Designing a helical binder for a phage tail assembly protein

How can a small protein cover greasy side chains while also satisfying the charges around them? That is the problem posed by this mostly helical site on a phage tail assembly protein from Muribaculaceae, where methionines and phenylalanines lie among lysines and aspartates. All structures and outcomes here come from a structural model and remain unverified by experiment.

The target, possibly one domain of the protein: MKQAKKNAPMLTISIGGKDLPCRVTMGAMVRFKRSAGYDISQLDSSNLEDLLVFIWCCVLSACNADGVEFDMDFETFADKLNADDVARFFQSMDSPGSDEKKTTPRST

The three-helix starting binder, our initial lead: SIEEFRYMARNHREMVRRIEREGLPGSVNLTGLAKMSLGELVDVTEEFIEENPEHAEEGERILREFQRMYRRMRRLYRRFKRELAQ

Backbone model:
Amino acid sequence: MKQAKKNAPMLTISIGGKDLPCRVTMGAMVRFKRSAGYDISQLDSSNLEDLLVFIWCCVLSACNADGVEFDMDFETFADKLNADDVARFFQSMDSPGSDEKKTTPRST
Amino acid sequence: SIEEFRYMARNHREMVRRIEREGLPGSVNLTGLAKMSLGELVDVTEEFIEENPEHAEEGERILREFQRMYRRMRRLYRRFKRELAQ
């Protein structure tokens, strides 16, 4: 396994009493296209169902990358996901993370 | 591959344009999602450039585009959050 990551934001989501990693990744975007049938770029802000599909994909991708077992299908995931969990996912978007790196051109 | 990064740049450019055109507080969650996906794309593009120096010039152009889009979404997200808090 390649080295530990940069200071990536740590987001966990609690499903069925288990804390699972959740990250927006390339793998999540690919999984979303495969599941929803269209690119994330076309997601409508009012489409709650597909927004939840994307969160599910973020958990699937993060668990796969971290070696955490997670084999829940979308319907079961959606049944166990509550409003607080959705709010936490979106609140993680306020995380300062490594903003400086992402906005600064490479210059040494 | 470099083709994948070109595709992702087009993909997210379209998403960013749509979010900006709609300009509604109801888009705050989508705006945050776009910001996070662009942040990931910045990180992976940097890794790609390091691993593929033969693509460094084009890779750097794509990287700068992702960084610009990231900044636009971050500003818009912060604006929407402030507006919704009022």

Substitutions always refer to the binder, and target residues are marked as such.

1. What happens with M8Y/E51D, in helices 1 and 2? The pair is predicted to stabilize the complex and becomes the current lead. M8 touches target M26 and M29, while Y8 keeps only M26. Binder E40 also gains contact with target M26, including a backbone hydrogen bond, which may explain the benefit. Position 51 has no steady contact either way.

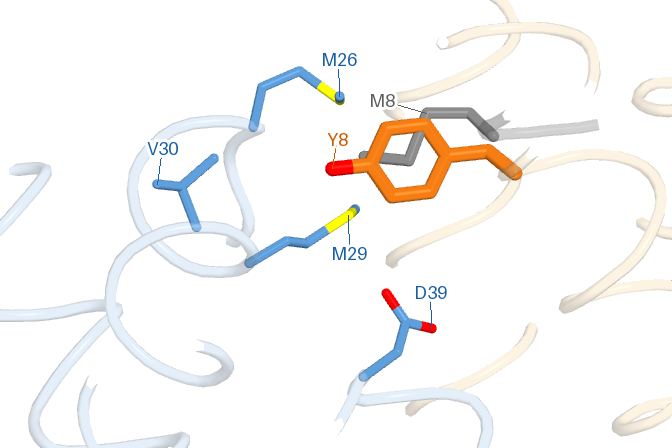
M8Y near target M26 and M29, with the old side chain gray, the new one orange and target residues blue. In every panel, a dashed line is a polar contact in that particular model; only those that persist from model to model count as bonds in the text.

2. How does helix 2 take M36E/V42I? The model predicts a more stable complex, and both are carried forward. E36 keeps methionine's contacts with target V24 and M93, loses target F89, and sits near the like charge of target D99. I42 only grazes target K102. The gain may be indirect, since binder L33 now reaches target F89 and M93, and binder Y77 hydrogen-bonds to target D94.

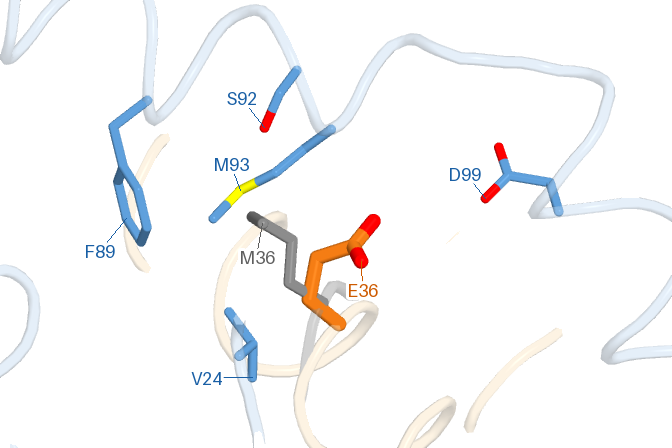
M36E with target V24, F89, M93 and D99.

3. What if two acids become bases, with E22K/E40R? This is predicted to destabilize the complex. K22 removes a possible repulsion from target D44, but R40 loses glutamate's contact with target M29 and its hydrogen bond to the target M26 backbone. Arginine's side chain cannot accept such a bond, a plausible cost.

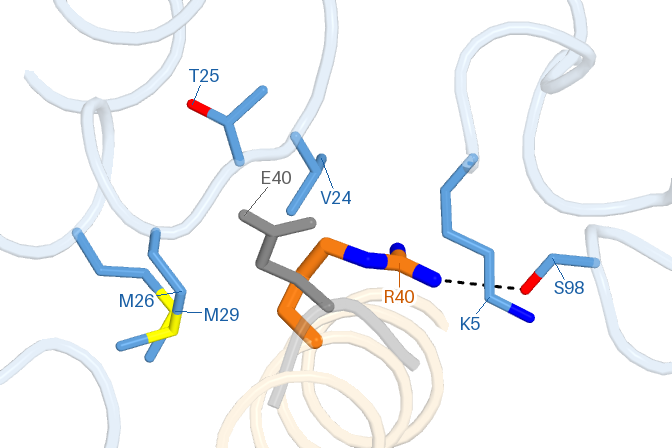
E40R with target V24, T25, M26 and M29.

4. What do Y8M/E36Q do to the current lead? They are predicted to destabilize the complex greatly. The restored methionine hardly reaches target M26, and binder L33 loses target M93. Q36 retains target V24 and M93 without the like charge near target D99, so easing that repulsion is apparently not enough.

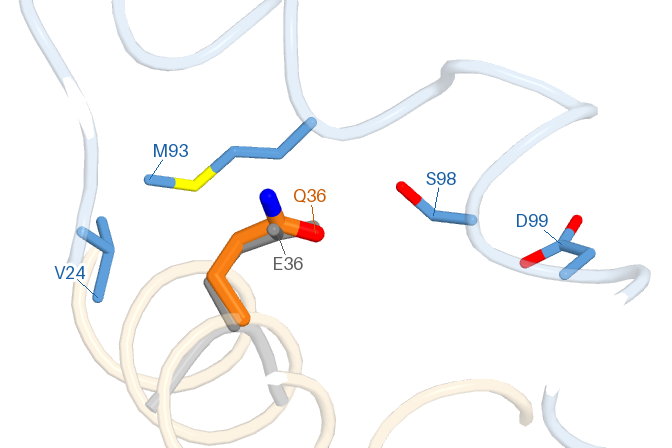
E36Q with target V24, M93 and D99.

5. How about E40Y/Q67I, in helices 2 and 3? A large destabilization is predicted. Y40 rests against target V24, T25 and M26 but lacks the backbone hydrogen bond, and binder Y7 loses its bond to target K33. Position 67 makes no steady contact before or after, so suspicion falls mainly on position 40.

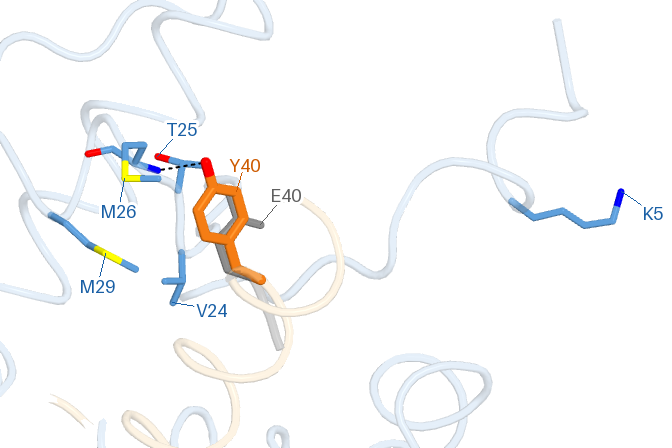
E40Y with target V24, T25 and M26.

6. Are aromatic rings interchangeable, as in Y7F/Y77W? These are predicted to destabilize the complex. F7 still touches target D39 but has no hydroxyl to bond with target K33. W77 lies against target F90 and Q91, giving up tyrosine's hydrogen bonds to target D94 and the F90 backbone. Both hydroxyls may therefore be useful.

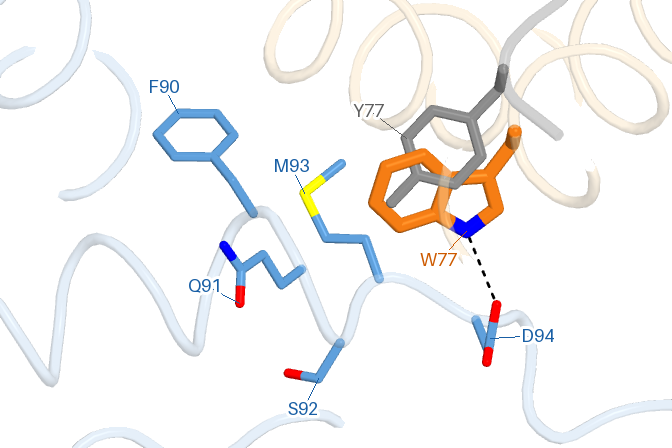
Y77W with target F90, Q91, M93 and D94.

7. What does a greasier helix 2 bring, with E36I/S37F? The complex is predicted to be far less stable. Yet I36 adds target P9, and F37 extends beyond serine's partner, target M29, to target V24, I40 and F54. The contacts alone do not explain this, though the ring may crowd the site.

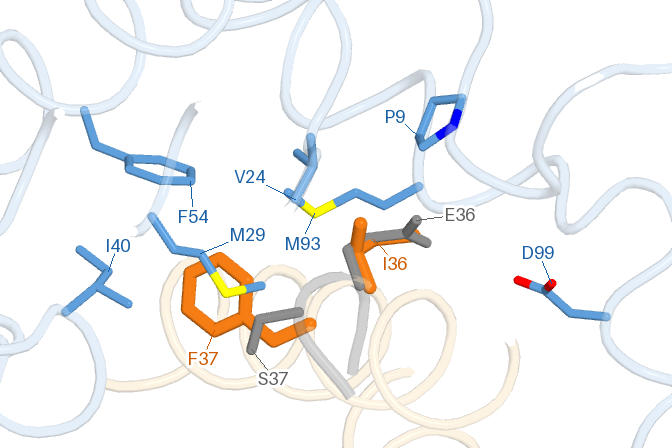
E36I/S37F with target P9, V24, M29, I40 and F54.

8. What comes of trimming helices 1 and 2 with Y7F/L30A? Destabilization is the prediction. F7 touches target K33 without hydrogen-bonding to it. A30 loses target L43 and only brushes target S45, while binder R18 loses its bond to the target L43 backbone. Either trim could be responsible.

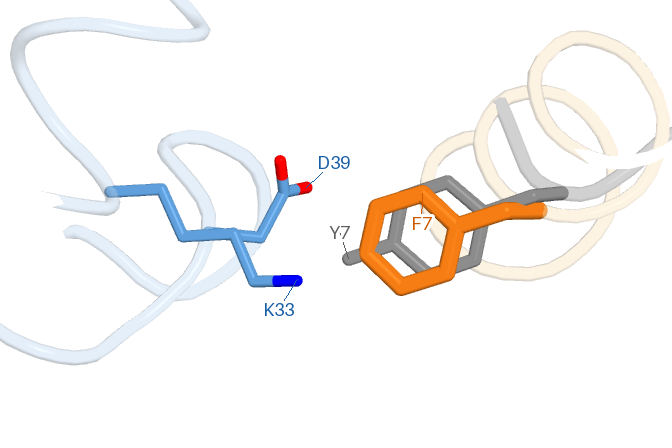
Y7F with target K33 and D39.

9. What follows from N29H/E40Q in helix 2? The pair is predicted to destabilize the complex severely. H29 keeps target F90 and adds target L51. Q40 retains glutamate's neighbors but not its bond to the target M26 backbone, suggesting that shape cannot stand in for the carboxylate. Binder Y77 also loses its bond to target D94.

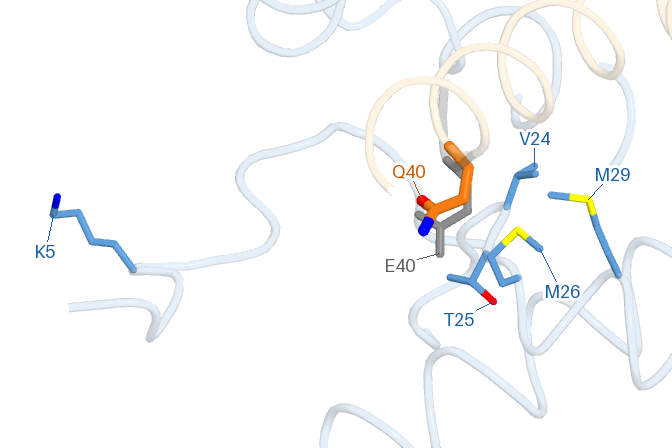
E40Q with target T25, M26 and M29.

10. Suppose we make E36I/Y70D, in helices 2 and 3? Predicted stability falls sharply. I36 keeps target V24 and M93, but D70 abandons tyrosine's hydrogen bond to target D99 and its contacts with target K102 and T103. Salt bridges from binder K35 to target D99 and binder D43 to target K102 also vanish, suggesting that the ring supports this polar network.

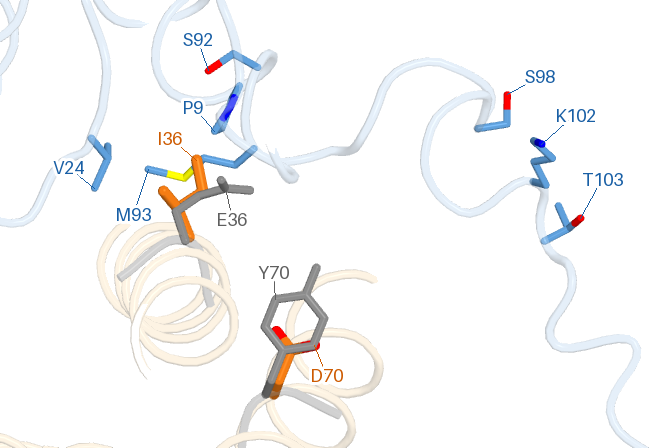
E36I/Y70D with target V24, M93, K102 and T103.

11. How do the conservative substitutions M15L/E40Q fare? They are predicted to destabilize the complex considerably. L15 touches target S41 as methionine does. Q40 again lacks the bond to the target M26 backbone, and binder D43 loses its bridge to target K102. The repetition implicates position 40 without isolating it.

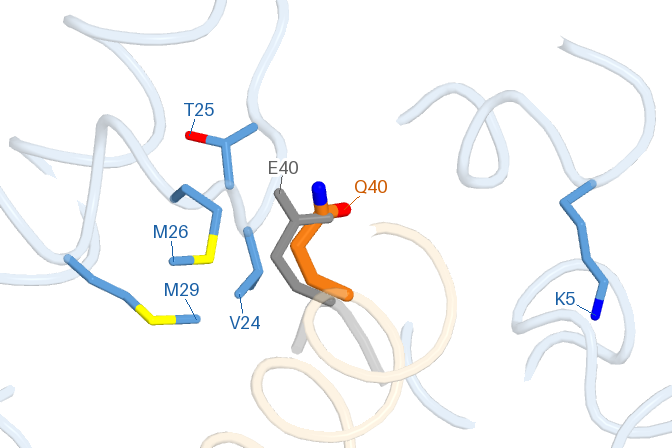
E40Q with target T25, M26 and M29.

12. What if three small residues grow, with G26E/S37L/G39A? Together they are predicted to stabilize the complex, and they become the current lead. In helix 2, L37 adds target I40 to target M29, while A39 trades glycine's backbone hydrogen bond to target K102 for packing against it. E26, in a loop, has no steady contact. Leucine may fill space well and alanine may steady the helix, but neither is tested alone.

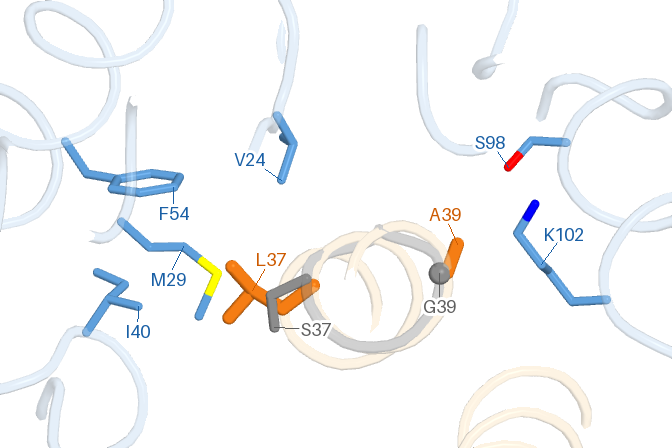
S37L/G39A with target M29, I40 and K102.

13. Where do L33Y/Y70F/K81L take helices 2 and 3? The model predicts a much less stable complex. Y33 keeps leucine's partners, adds target L43 and F90, and bonds to the target I40 backbone. However, F70 loses the hydrogen bond to target D99, and L81 the salt bridge to target D94. Broader packing seemingly fails to repay these polar losses.

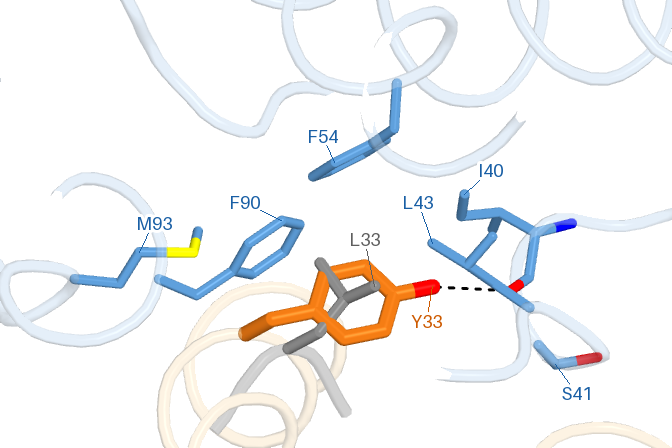
L33Y with target I40, L43, F54, F90 and M93.

14. What is the effect of M15Q/R18K/R71H, in helices 1 and 3? A major destabilization is predicted, and the binder shifts position. Q15 leaves target S41, and K18 does not reproduce arginine's bonds to the backbone of target S41 and L43. Position 71 has no steady contact either way. Arginine's branched set of donors may help anchor helix 1.

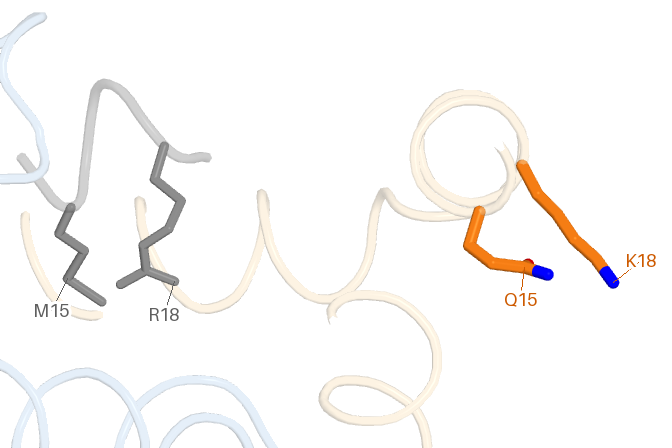
R18K and M15Q, with the old binder laid onto the new pose and no target residue close enough to draw.

15. How does helix 2 respond to L30I/E36K/V44S? The set is predicted to destabilize the complex heavily. The old residues touch target S45, V24, M93 and M26, but the variant cannot be placed reliably. Lysine might seem a natural partner for target D99, yet no contacts are available to test that idea.

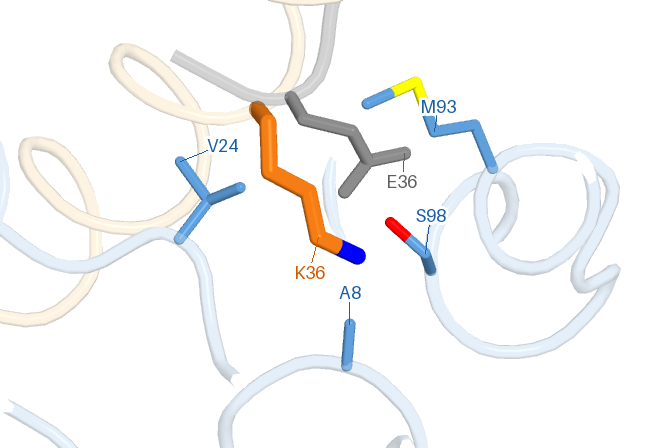
E36K laid onto the earlier design's pose, with target V24 and M93.

16. What about M15L/A39R, in helices 1 and 2? Again the complex is predicted to be far less stable, with no dependable placement. In the current lead, M15 touches target S41 and A39 touches target K102. A bulky positive arginine might clash with that lysine, though L15 cannot be cleared.

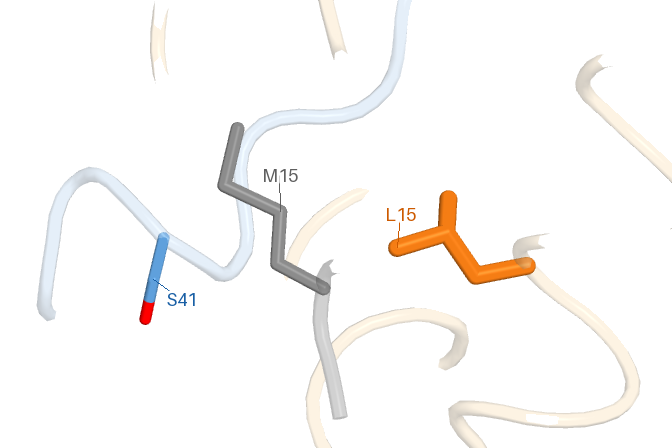
M15L laid onto the earlier design's pose, with target S41.

17. What happens when L37Y/R71Y add rings to helices 2 and 3? Strong destabilization is predicted. Y37 keeps target M29 and I40 and adds target V24, while Y71 gains target T103. Binder E40, however, loses its bond to the target M26 backbone. As with phenylalanine, a ring at 37 may be too bulky.

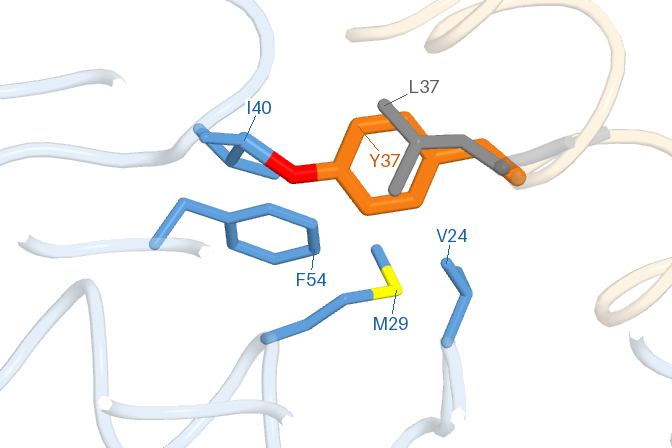
L37Y with target V24, M29, I40 and F54.

The best design comes from trial 12. It carries M8Y/G26E/M36E/S37L/G39A/V42I/E51D and is predicted to form a far more stable complex than the starting binder, with a confidently modelled interface.

Its sequence: SIEEFRYYARNHREMVRRIEREGLPESVNLTGLAKELLAELIDVTEEFIEDNPEHAEEGERILREFQRMYRRMRRLYRRFKRELAQ

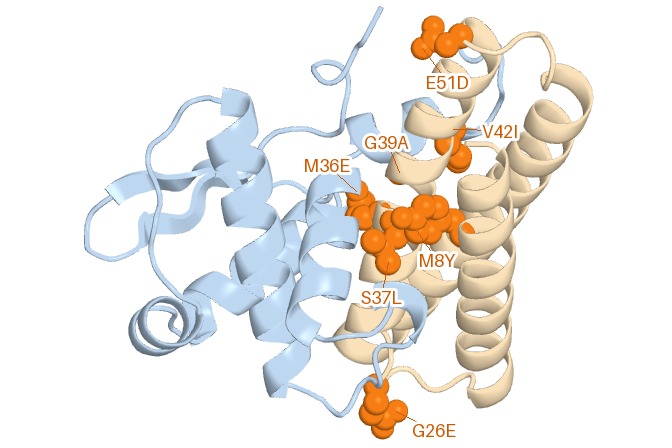
The whole final complex, with the target pale blue, the binder pale orange and side chains that differ from the start as orange spheres.

So what does this target want? Remembering that substitutions always come in groups, the predictions favor a nonpolar center with well-placed polar anchors. Binder L33 and L37 cover target M29, I40, F54 and M93, while Y8 and V44 meet target M26. Glutamate is favored at 40, bonding to the target M26 backbone, and at 36, despite nearby target D99. Binder tyrosines 7, 70 and 77 offer hydroxyls to target K33, D99 and D94, respectively. R18 holds the backbone of target S41 and L43, and binder K35, D43 and K81 pair with target D99, K102 and D94. The predictions argue against rings at 37, arginine at 39, replacing either glutamate, and trading these hydrogen bonds and salt bridges for more greasy contact.